Designing a minibinder against PTS sugar transporter subunit IIA

The target, PTS sugar transporter subunit IIA from a Deltaproteobacteria bacterium, had this sequence: MKILDILKPECVITHLEATTKKDILTELSRPIAQEYKVDLDEMVSSLMNREKLGATGIGDGVAIPHGKIPGIRTIAAAVGVNAEGLKFDALDGKPCHIFFLLVAPTNSASGHLKALARAAMLLKNTALRQRMMEAPSSEEVYRVIKEYDSLLDE

The starting design was a 63-residue minibinder: MKNKFKIAAFPKRDGGKIRYFMVVEDKKGNEAYVKLSKEEYREFKEELSEDFDDYYVIFKKIQ

The two are predicted to dock like this:
């Protein structure tokens, strides 16, 4: 699968404004809740419960919060950027600048783990991260992700 | 098929705790690590080991 199979343009946020973990997850979840018609509070509750099981920061200023949520029928993603950095309990103790939210159906077995693997590999690319942080709009963030996602298959 | 990633999940002892990780490696040898919950590690072992489309799956013992 490709990242663009699960990431809609409406689910890209160029200026995350939240400052707490719960508020960051809420802001990331809101466009998914709107596009996929799922309950926002249930989403956030499920994601907070997953965060309690272990930090989802992968280093280099990247976090990939994820979890299974009720009411969604497919794997979905949201992307958020904050150039200044947000505290998100990353294992390296550093702020996170790029957030890639992944949500999956409660009956999903391995599908979200495959998406998680691809997202992690994509976001380890320093040039991609730099372009995402410098992008002037959500449209440009989406376009850059599309470009680098295609390069992973080459 | 031509652009397969190597993917593995493994337990690691860390000061008397067991932590679980997934590692993804591209064709150039670049690696990305993700911390898994125990449940996610179990799902990886049970489900992904039978799916070879874009992945080579490897398992390691606890060290």
């Amino acid at each position: 699968m490709k990242i663009l199979d699960i990431l809609k343009p409406e689910c890209v946020i160029t200026h995350l404004e939240a400052t707490t973990k719960k508020d960051i997850l809420t802001e990331l979840s809101r466009p998914i809740a709107q596009e996929y018609k799922v309950d926002l509070d249930e989403m956030v509750s499920s994601l907070m419960n997953r965060e309690k099981l272990g930090a989802t920061g992968i280093g280099d200023g990247v976090a990939i919060p994820h979890g299974k949520i009720p009411g969604i029928r497919t794997i979905a993603a949201a992307v958020g950027v904050n150039a200044e950095g947000l505290k998100f309990d990353a294992l390296d103790g550093k702020p996170c600048h790029i957030f890639f939210l992944l949500v999956a159906p409660t009956n999903s077995a391995s599908g979200h783990l495959k998406a998680l693997a691809r997202a992690a590999m994509l976001l380890k690319n320093t040039a991609l991260r730099q372009r995402m942080m410098e992008a002037p709009s959500s449209e440009e963030v989406y376009r850059v992700i599309k470009e680098y996602d295609s390069l992973l298959d080459e | 098929m031509k652009n397969k990633f190597k993917i593995a999940a493994f337990p690691k002892r860390d000061g008397g705790k067991i932590r679980y990780f997934m590692v993804v490696e591209d064709k150039k040898g670049n690696e990305a690590y993700v911390k898994l919950s125990k449940e996610e590690y179990r799902e990886f072992k049970e489900e992904l080991s039978e799916d070879f489309d874009d992945y080579y799956v490897i398992f390691k013992k606890i060290q």

The site centred on a helical stretch of the target from Ala109 to Lys124, including Leu113, Leu116, Ala117, Ala120 and Met121. Around it lay the target's Arg50, Leu53, His66 and Lys68, a loop carrying Gly54, Ala55 and Ile58, and Leu152 and Asp153 near the chain's end. The binder met this surface with three strands, a helix and nearby loops. All structures and binding outcomes here were computed, and none was measured.

Trial 1. The replacements were I7K, D51I and Y55R. Binder Ile7 had grazed target Ala117, Asp51 had no lasting contact, and Tyr55 had rested on target Lys114. With these changes, the binder was predicted to hold the target about as firmly, so the starting design stayed. The pose shifted, and the new Arg55 met target Leu152 but approached the like-charged Arg118. Gains and losses may have cancelled.

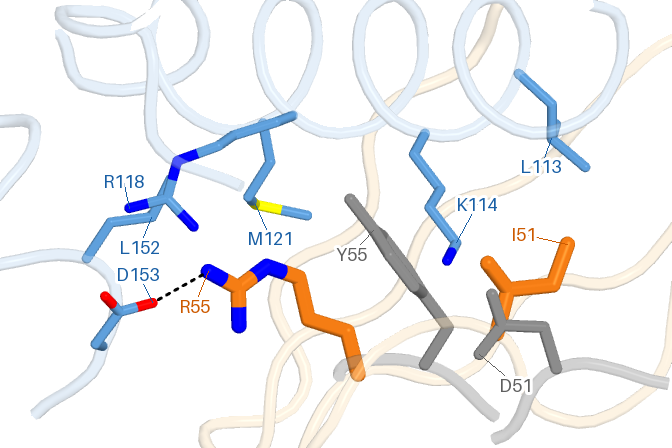
Y55R and D51I near target Lys114, Arg118 and Leu152, with the old binder laid onto the new pose, old side chains gray, new ones orange and target residues blue. Each close-up shows one of several predicted models, with close polar atoms joined by dashes; a bond that most other predictions lack is treated as absent in the text.

Trial 2. This trial combined V34R, F44Y and D54N. Binder Val34 had touched target Leu116, Phe44 had touched target Leu113, and Asp54 had no steady partner. Predicted affinity fell sharply, and the variant was dropped. No reliable pose emerged. Putting a charge and a hydroxyl against two leucines plausibly carried a cost.

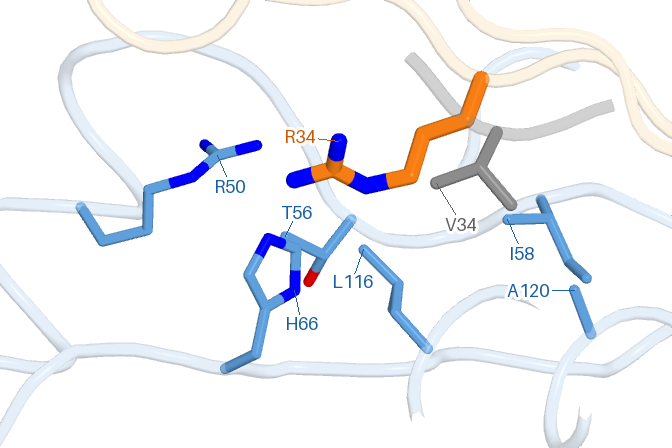
V34R near target Ile58, Leu116 and Ala120.

Trial 3. The replacements were E40F and D54E. Binder Glu40 had formed a salt bridge with target Arg50, hydrogen-bonded to His66 and touched Leu113, while Asp54 was free. As a binder, the variant was presumably inferior to the best design so far, and it was set aside. The new Phe40 lay against target His66, His112 and Leu116, but that packing apparently could not repay the lost polar bonds.

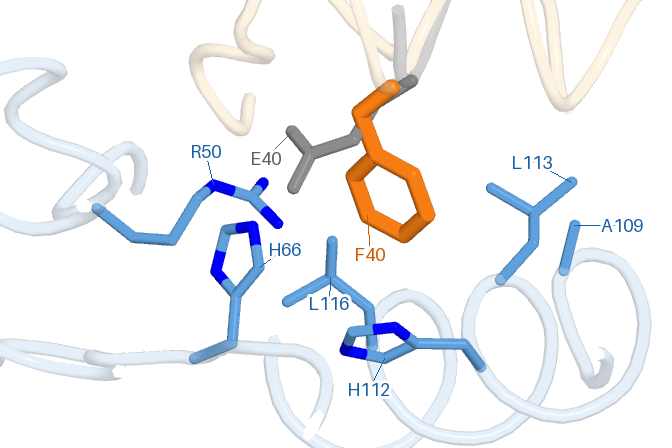
E40F among target Arg50, His66, His112 and Leu116.

Trial 4. Next came K27R and S37M. Binder Lys27 had no stable contact, and loop residue Ser37 had leaned on target Leu53. The modelled complex formed about as readily, and neither replacement was kept. Met37 reached target Arg50 as well as Leu53, and Arg27 brushed target Asp153. Position 37 seemed to have room for a longer side chain without needing one.

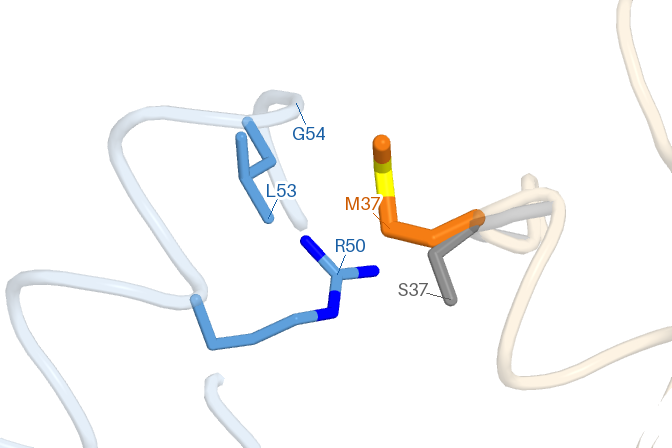
S37M beside target Arg50 and Leu53.

Trial 5. This trial made D26M, A32Y and D51W. Binder Asp26 and Ala32 had both touched target Met121, with Ala32 also on Ala120, and Asp51 had no partner. The binder was predicted to hold the target less firmly and was discarded. Tyr32 met target Ala120 and Lys124 but left Met121, Met26 stayed on Met121, and Trp51 covered target Ser110, Leu113 and Lys114. The contacts did not clearly explain the decline.

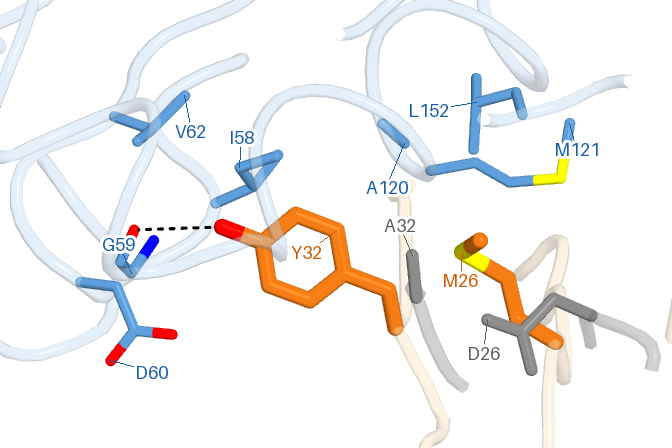
A32Y and D26M near target Ile58, Ala120 and Met121.

Trial 6. The replacements were V24F, K27R and L36K. In the binder's second strand, Val24 had sat against target Ala117 and Met121. Lys27 was free, and Leu36 had skimmed target Arg50 and Leu116. Computed affinity dropped steeply, and the variant was rejected. It had no dependable pose. Since K27R had been tolerated in trial 4, crowding by Phe24 or the new charge at 36 was the likelier cause.

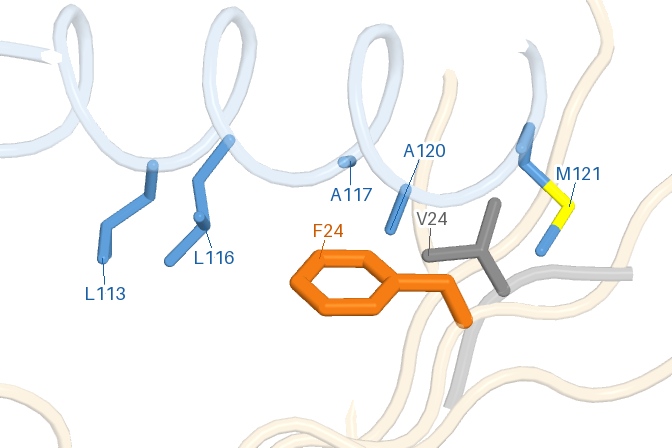
V24F facing target Ala117 and Met121.

Trial 7. This trial combined N3Q, F5Y and E40S. Binder Asn3 had hydrogen-bonded to the backbone of target Asp153, Phe5 had lain on target Met121 and Leu152, and Glu40 had bonded to target Arg50 and His66. The variant was expected to bind less well than the best design so far and was not kept. Gln3 lost contact, Tyr5 only grazed its partners, and Ser40 made neither bond. Asn3 had also let go in trial 4 without apparent harm, which pointed toward the other two replacements.

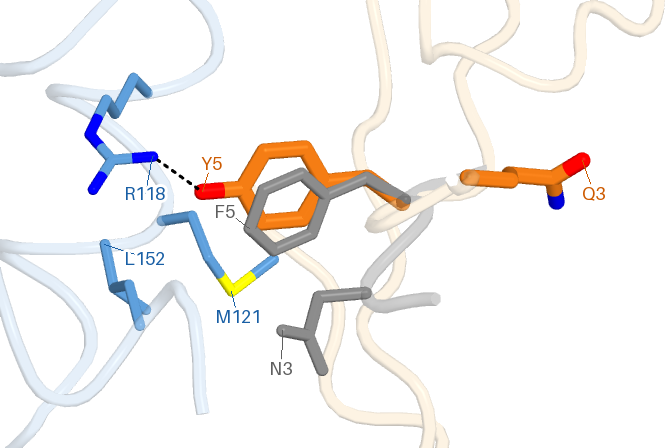
N3Q and F5Y near target Arg118, Met121 and Leu152, with the old binder laid onto the new pose.

Trial 8. The replacements were S37A and E47V. Binder Ser37 had touched target Leu53, and Glu47, in the helix, had rested on target Ala109 and Ser110. The complex was predicted to form more readily, and this became the best design so far. Ala37 added target Arg50 and Val47 added target Leu113, while binder Phe44 and Leu48 gained packing on the same target helix. Exchanging a carboxylate for a nonpolar group probably suited this largely hydrophobic patch.

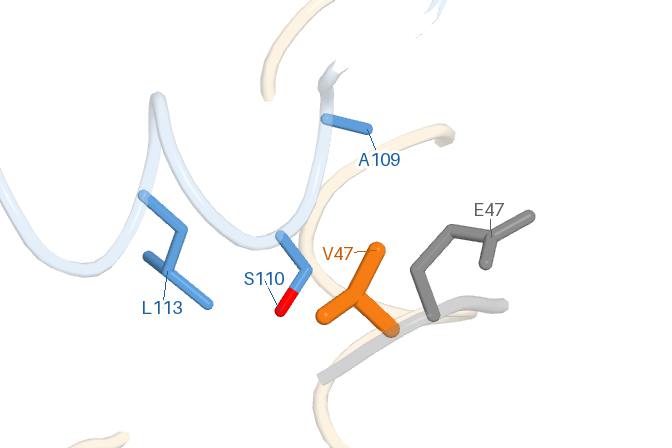
E47V against target Ala109, Ser110 and Leu113.

Trial 9. On that new background came N3D, E40R and D53P. Binder Asn3 had bonded to the backbone of target Leu152, Glu40 had held target Arg50 and His66, and Asp53 had grazed target Lys114. The binder's predicted hold was far weaker, and the variant was dropped. Arg40 lost both bonds and lay near target Lys68, while Asp3 and Pro53 touched almost nothing. Charge repulsion probably contributed.

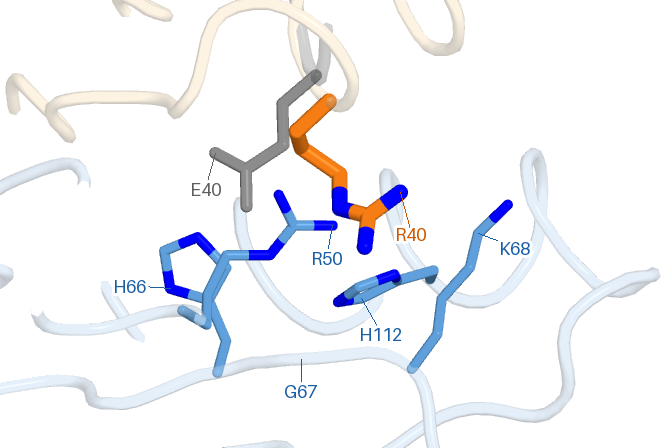
E40R among target Arg50, His66, Lys68 and His112.

Trial 10. This trial made D26E, A37R and V47A. Binder Asp26 had touched target Met121, Ala37 had met target Arg50 and Leu53, and Val47 had spanned target Ala109, Ser110 and Leu113. Predicted affinity decreased greatly, and nothing was retained. Glu26 and Arg37 kept the old partners, but Ala47 reached only Ser110. Lost hydrophobic cover, or a positive charge beside target Arg50, could have been responsible.

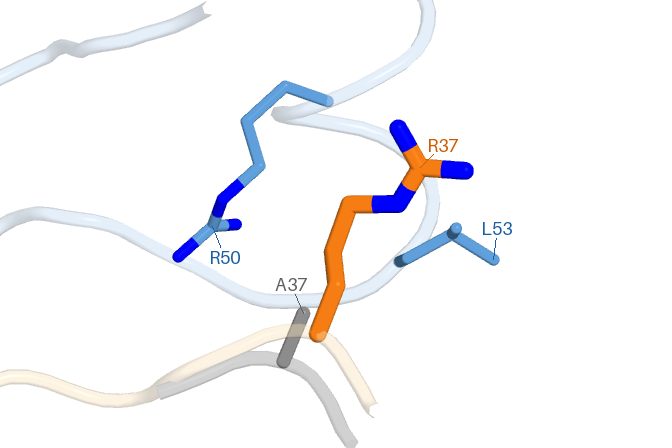
A37R beside target Arg50 and Leu53.

Trial 11. The replacements were A37S and F52P. Binder Ala37 had touched target Arg50 and Leu53, and loop residue Phe52 had touched target Leu113 and Lys114. In predicted binding, the variant was on par with the best design so far, which stayed. Ser37 kept only Leu53, and Pro52 made no lasting contact. This hinted that Val47 had mattered more in trial 8, although neither replacement was tested alone.

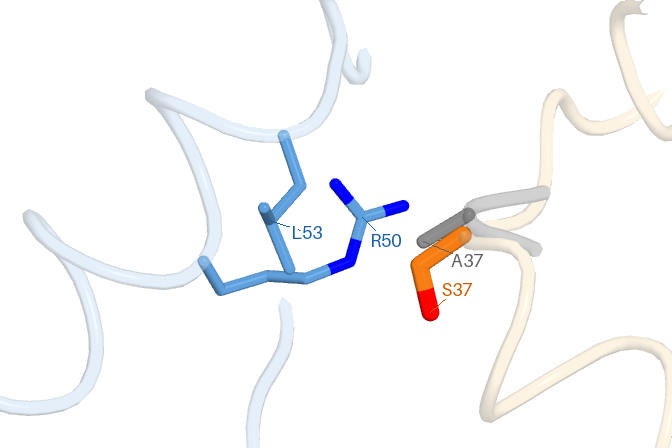
A37S next to target Arg50 and Leu53.

Trial 12. Next came K4L and D54E. Binder Lys4 had no steady partner, and Asp54 had just reached target Met1. The modelled complex formed about as readily, so the pair was not adopted. Leu4 rested on target Asp153, and Glu54 hydrogen-bonded to the Met1 backbone. Such peripheral contacts seemed to add little.

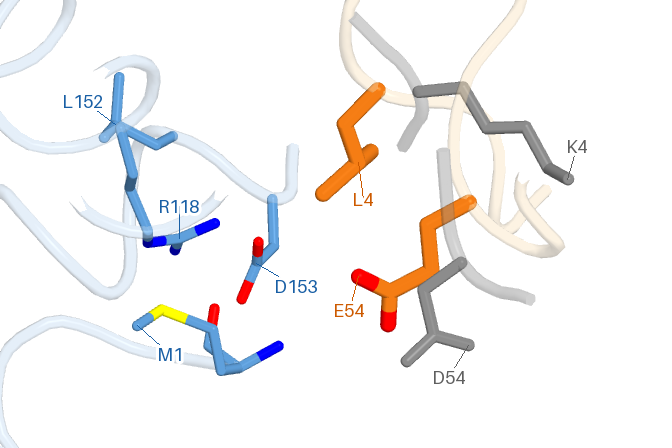
K4L and D54E near target Met1, Leu152 and Asp153.

Trial 13. E39D, E40G and F44I all fell in the binder's helix. Glu39 had been free, Glu40 had bonded to target Arg50 and His66, and Phe44 had covered target His112, Leu113 and Leu116. The binder was predicted to hold the target much less firmly and was discarded. No trustworthy pose was found. The variant lacked both a polar anchor and a broad ring, and glycine may also have loosened the helix.

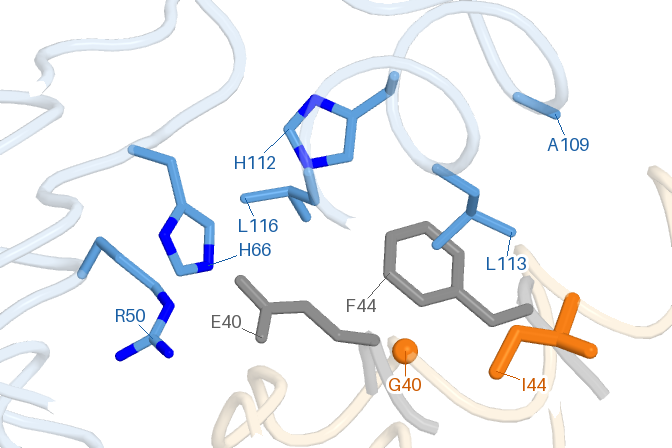
F44I and E40G near target Arg50, His66, Leu113 and Leu116.

Trial 14. The replacements were N3P, M22L and E40D. Binder Asn3 had bonded to the target's Leu152 backbone, Met22 had lain across target Leu113, Leu116 and Ala117, and Glu40 had held target Arg50 and His66. Computed affinity decreased, and the variant was set aside. Pro3 lost contact and Leu22 kept all three partners, while Asp40 paired with target Lys68 instead. Aspartate preserved the charge but was probably too short for the original bonds.

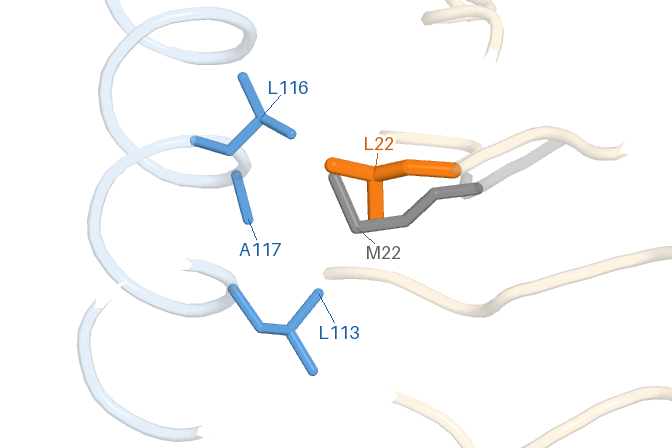
M22L against target Leu113, Leu116 and Ala117.

Trial 15. This trial combined M22Y, K35Y and F44Y. Binder Met22 and Phe44 had shared target Leu113 and Leu116, and Lys35 had skimmed target Arg50, Gly54, Ala55 and Leu91. The variant was expected to bind far less well than the best design so far and was rejected. Tyr35 met target Ile58 and Leu91, and Tyr44 hydrogen-bonded to target His112, but both Tyr22 and Tyr44 left Leu116. Larger, more polar side chains probably fitted this central patch poorly.

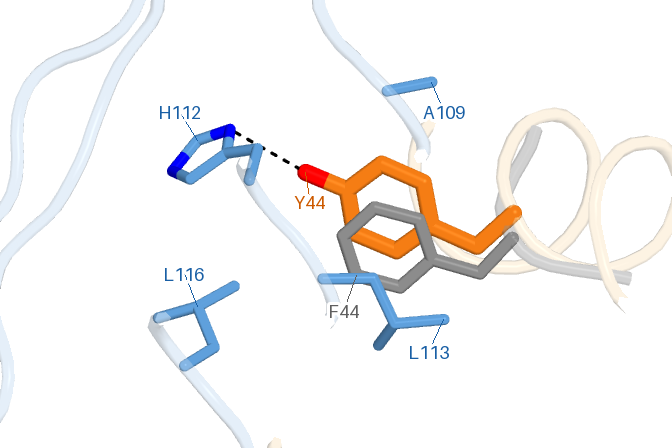
F44Y among target Ala109, His112, Leu113 and Leu116.

Trial 16. The replacements were M22Y, V34I and E40D. Binder Met22 had touched target Leu113, Leu116 and Ala117, Val34 had touched Leu116, and Glu40 had bonded to target Arg50 and His66. The complex was predicted to form far less readily, and the variant was dropped. Tyr22 kept its partners and bonded to the Leu113 backbone, and Ile34 added target Ala120. However, Asp40 made only glancing contacts, and binder Phe44 lost target His112 and Leu116. Added bulk may have displaced that ring.

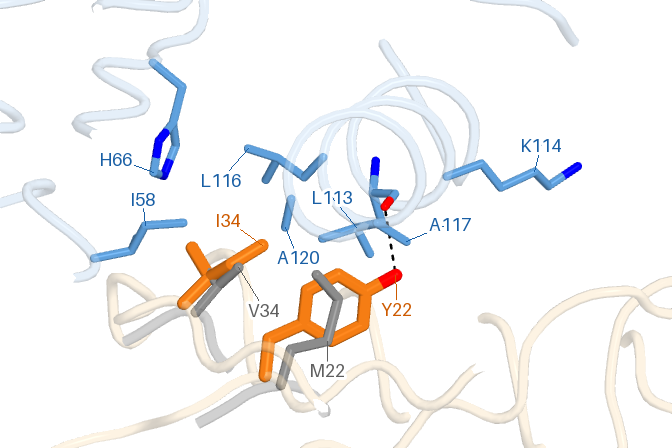
M22Y and V34I near target Leu113, Leu116, Ala117 and Ala120.

Trial 17. This trial made E40R and E43V. Binder Glu40 and Glu43 had formed salt bridges with target Arg50 and Lys68, respectively. The binder's computed hold was far weaker, and neither replacement was kept. The pose could not be placed with confidence. Removing two acids and adding a base opposite a positive surface was the likely reason.

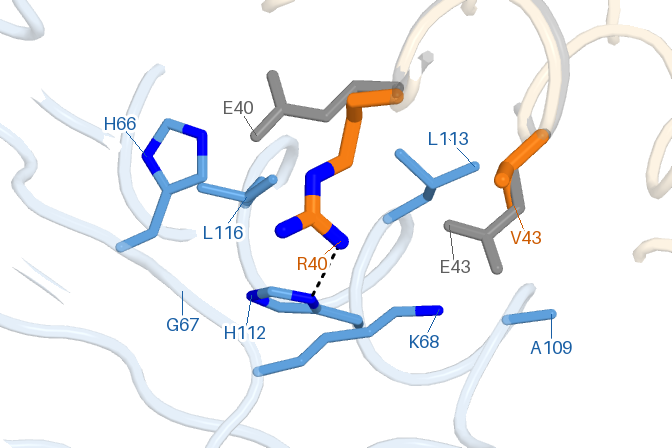
E40R and E43V near target His66, Lys68 and His112.

Trial 18. The replacements were F5L, E25D and N30S. Binder Phe5 had rested on target Met121 and Leu152, while Glu25 and Asn30 had only brushed Met121. Predicted affinity fell sharply, and the variant was discarded. No convincing pose remained. Losing the ring was a plausible cause, though the other changes could have disturbed the binder's sheet.

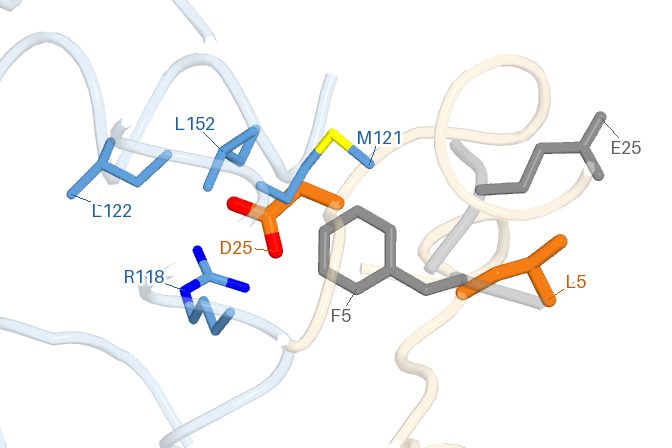
F5L and E25D near target Met121 and Leu152, with the variant laid onto the earlier design's pose.

Trial 19. This trial combined K4L, A32V and K35Q. Binder Lys4 had been free, Ala32 had touched target Ala120, Met121 and Lys124, and Lys35 had skimmed target Arg50 and the nearby loop. The variant was predicted to bind better than the best design so far and took its place. Val32 added target Ile58, while Gln35 touched target Gly54 and hydrogen-bonded to the Ala55 backbone and, through its own backbone, to Arg50. Leu4 made only light contacts and had brought no gain in trial 12, so the snugger fit at 32 and 35 was the likelier explanation.

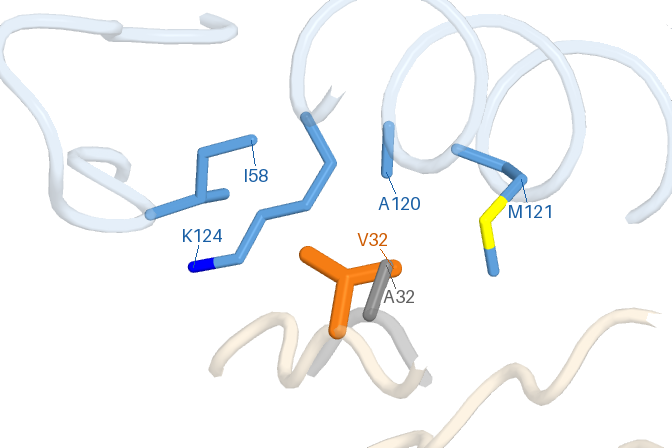
A32V among target Ile58, Ala120, Met121 and Lys124.

The best design overall carried K4L, A32V, K35Q, S37A and E47V. It was predicted to bind far better than the start, with a confidently modelled interface.

Its sequence was: MKNLFKIAAFPKRDGGKIRYFMVVEDKKGNEVYVQLAKEEYREFKEVLSEDFDDYYVIFKKIQ

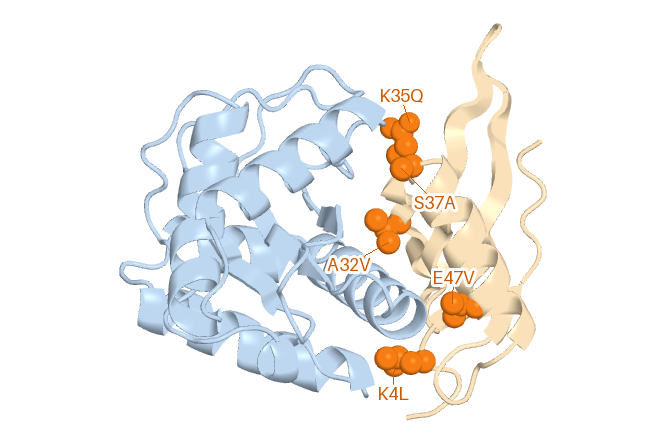
The whole final complex, with the target pale blue, the binder pale orange and side chains that differ from the start as orange spheres.

Because replacements always came in groups, the lessons for single positions remained inferences. The predictions favored a close nonpolar fit along the target helix from Ala109 to Met121, supplied by binder Phe5, Met22, Val24, Val32, Val34, Phe44, Val47 and Leu48. Beside it, they favored binder Glu40 facing target Arg50 and His66, with Glu43 paired to target Lys68. Every variant that replaced Glu40, even with aspartate, had weaker predicted binding. Neutral glutamine at binder position 35 appeared to suit the target's loop backbone, and position 37 accepted alanine, serine or methionine. The predictions argued against new positive charges near target Arg50 and Lys68, against larger aromatic side chains at binder positions 22, 24 and 32, and against replacing Phe5 or Phe44.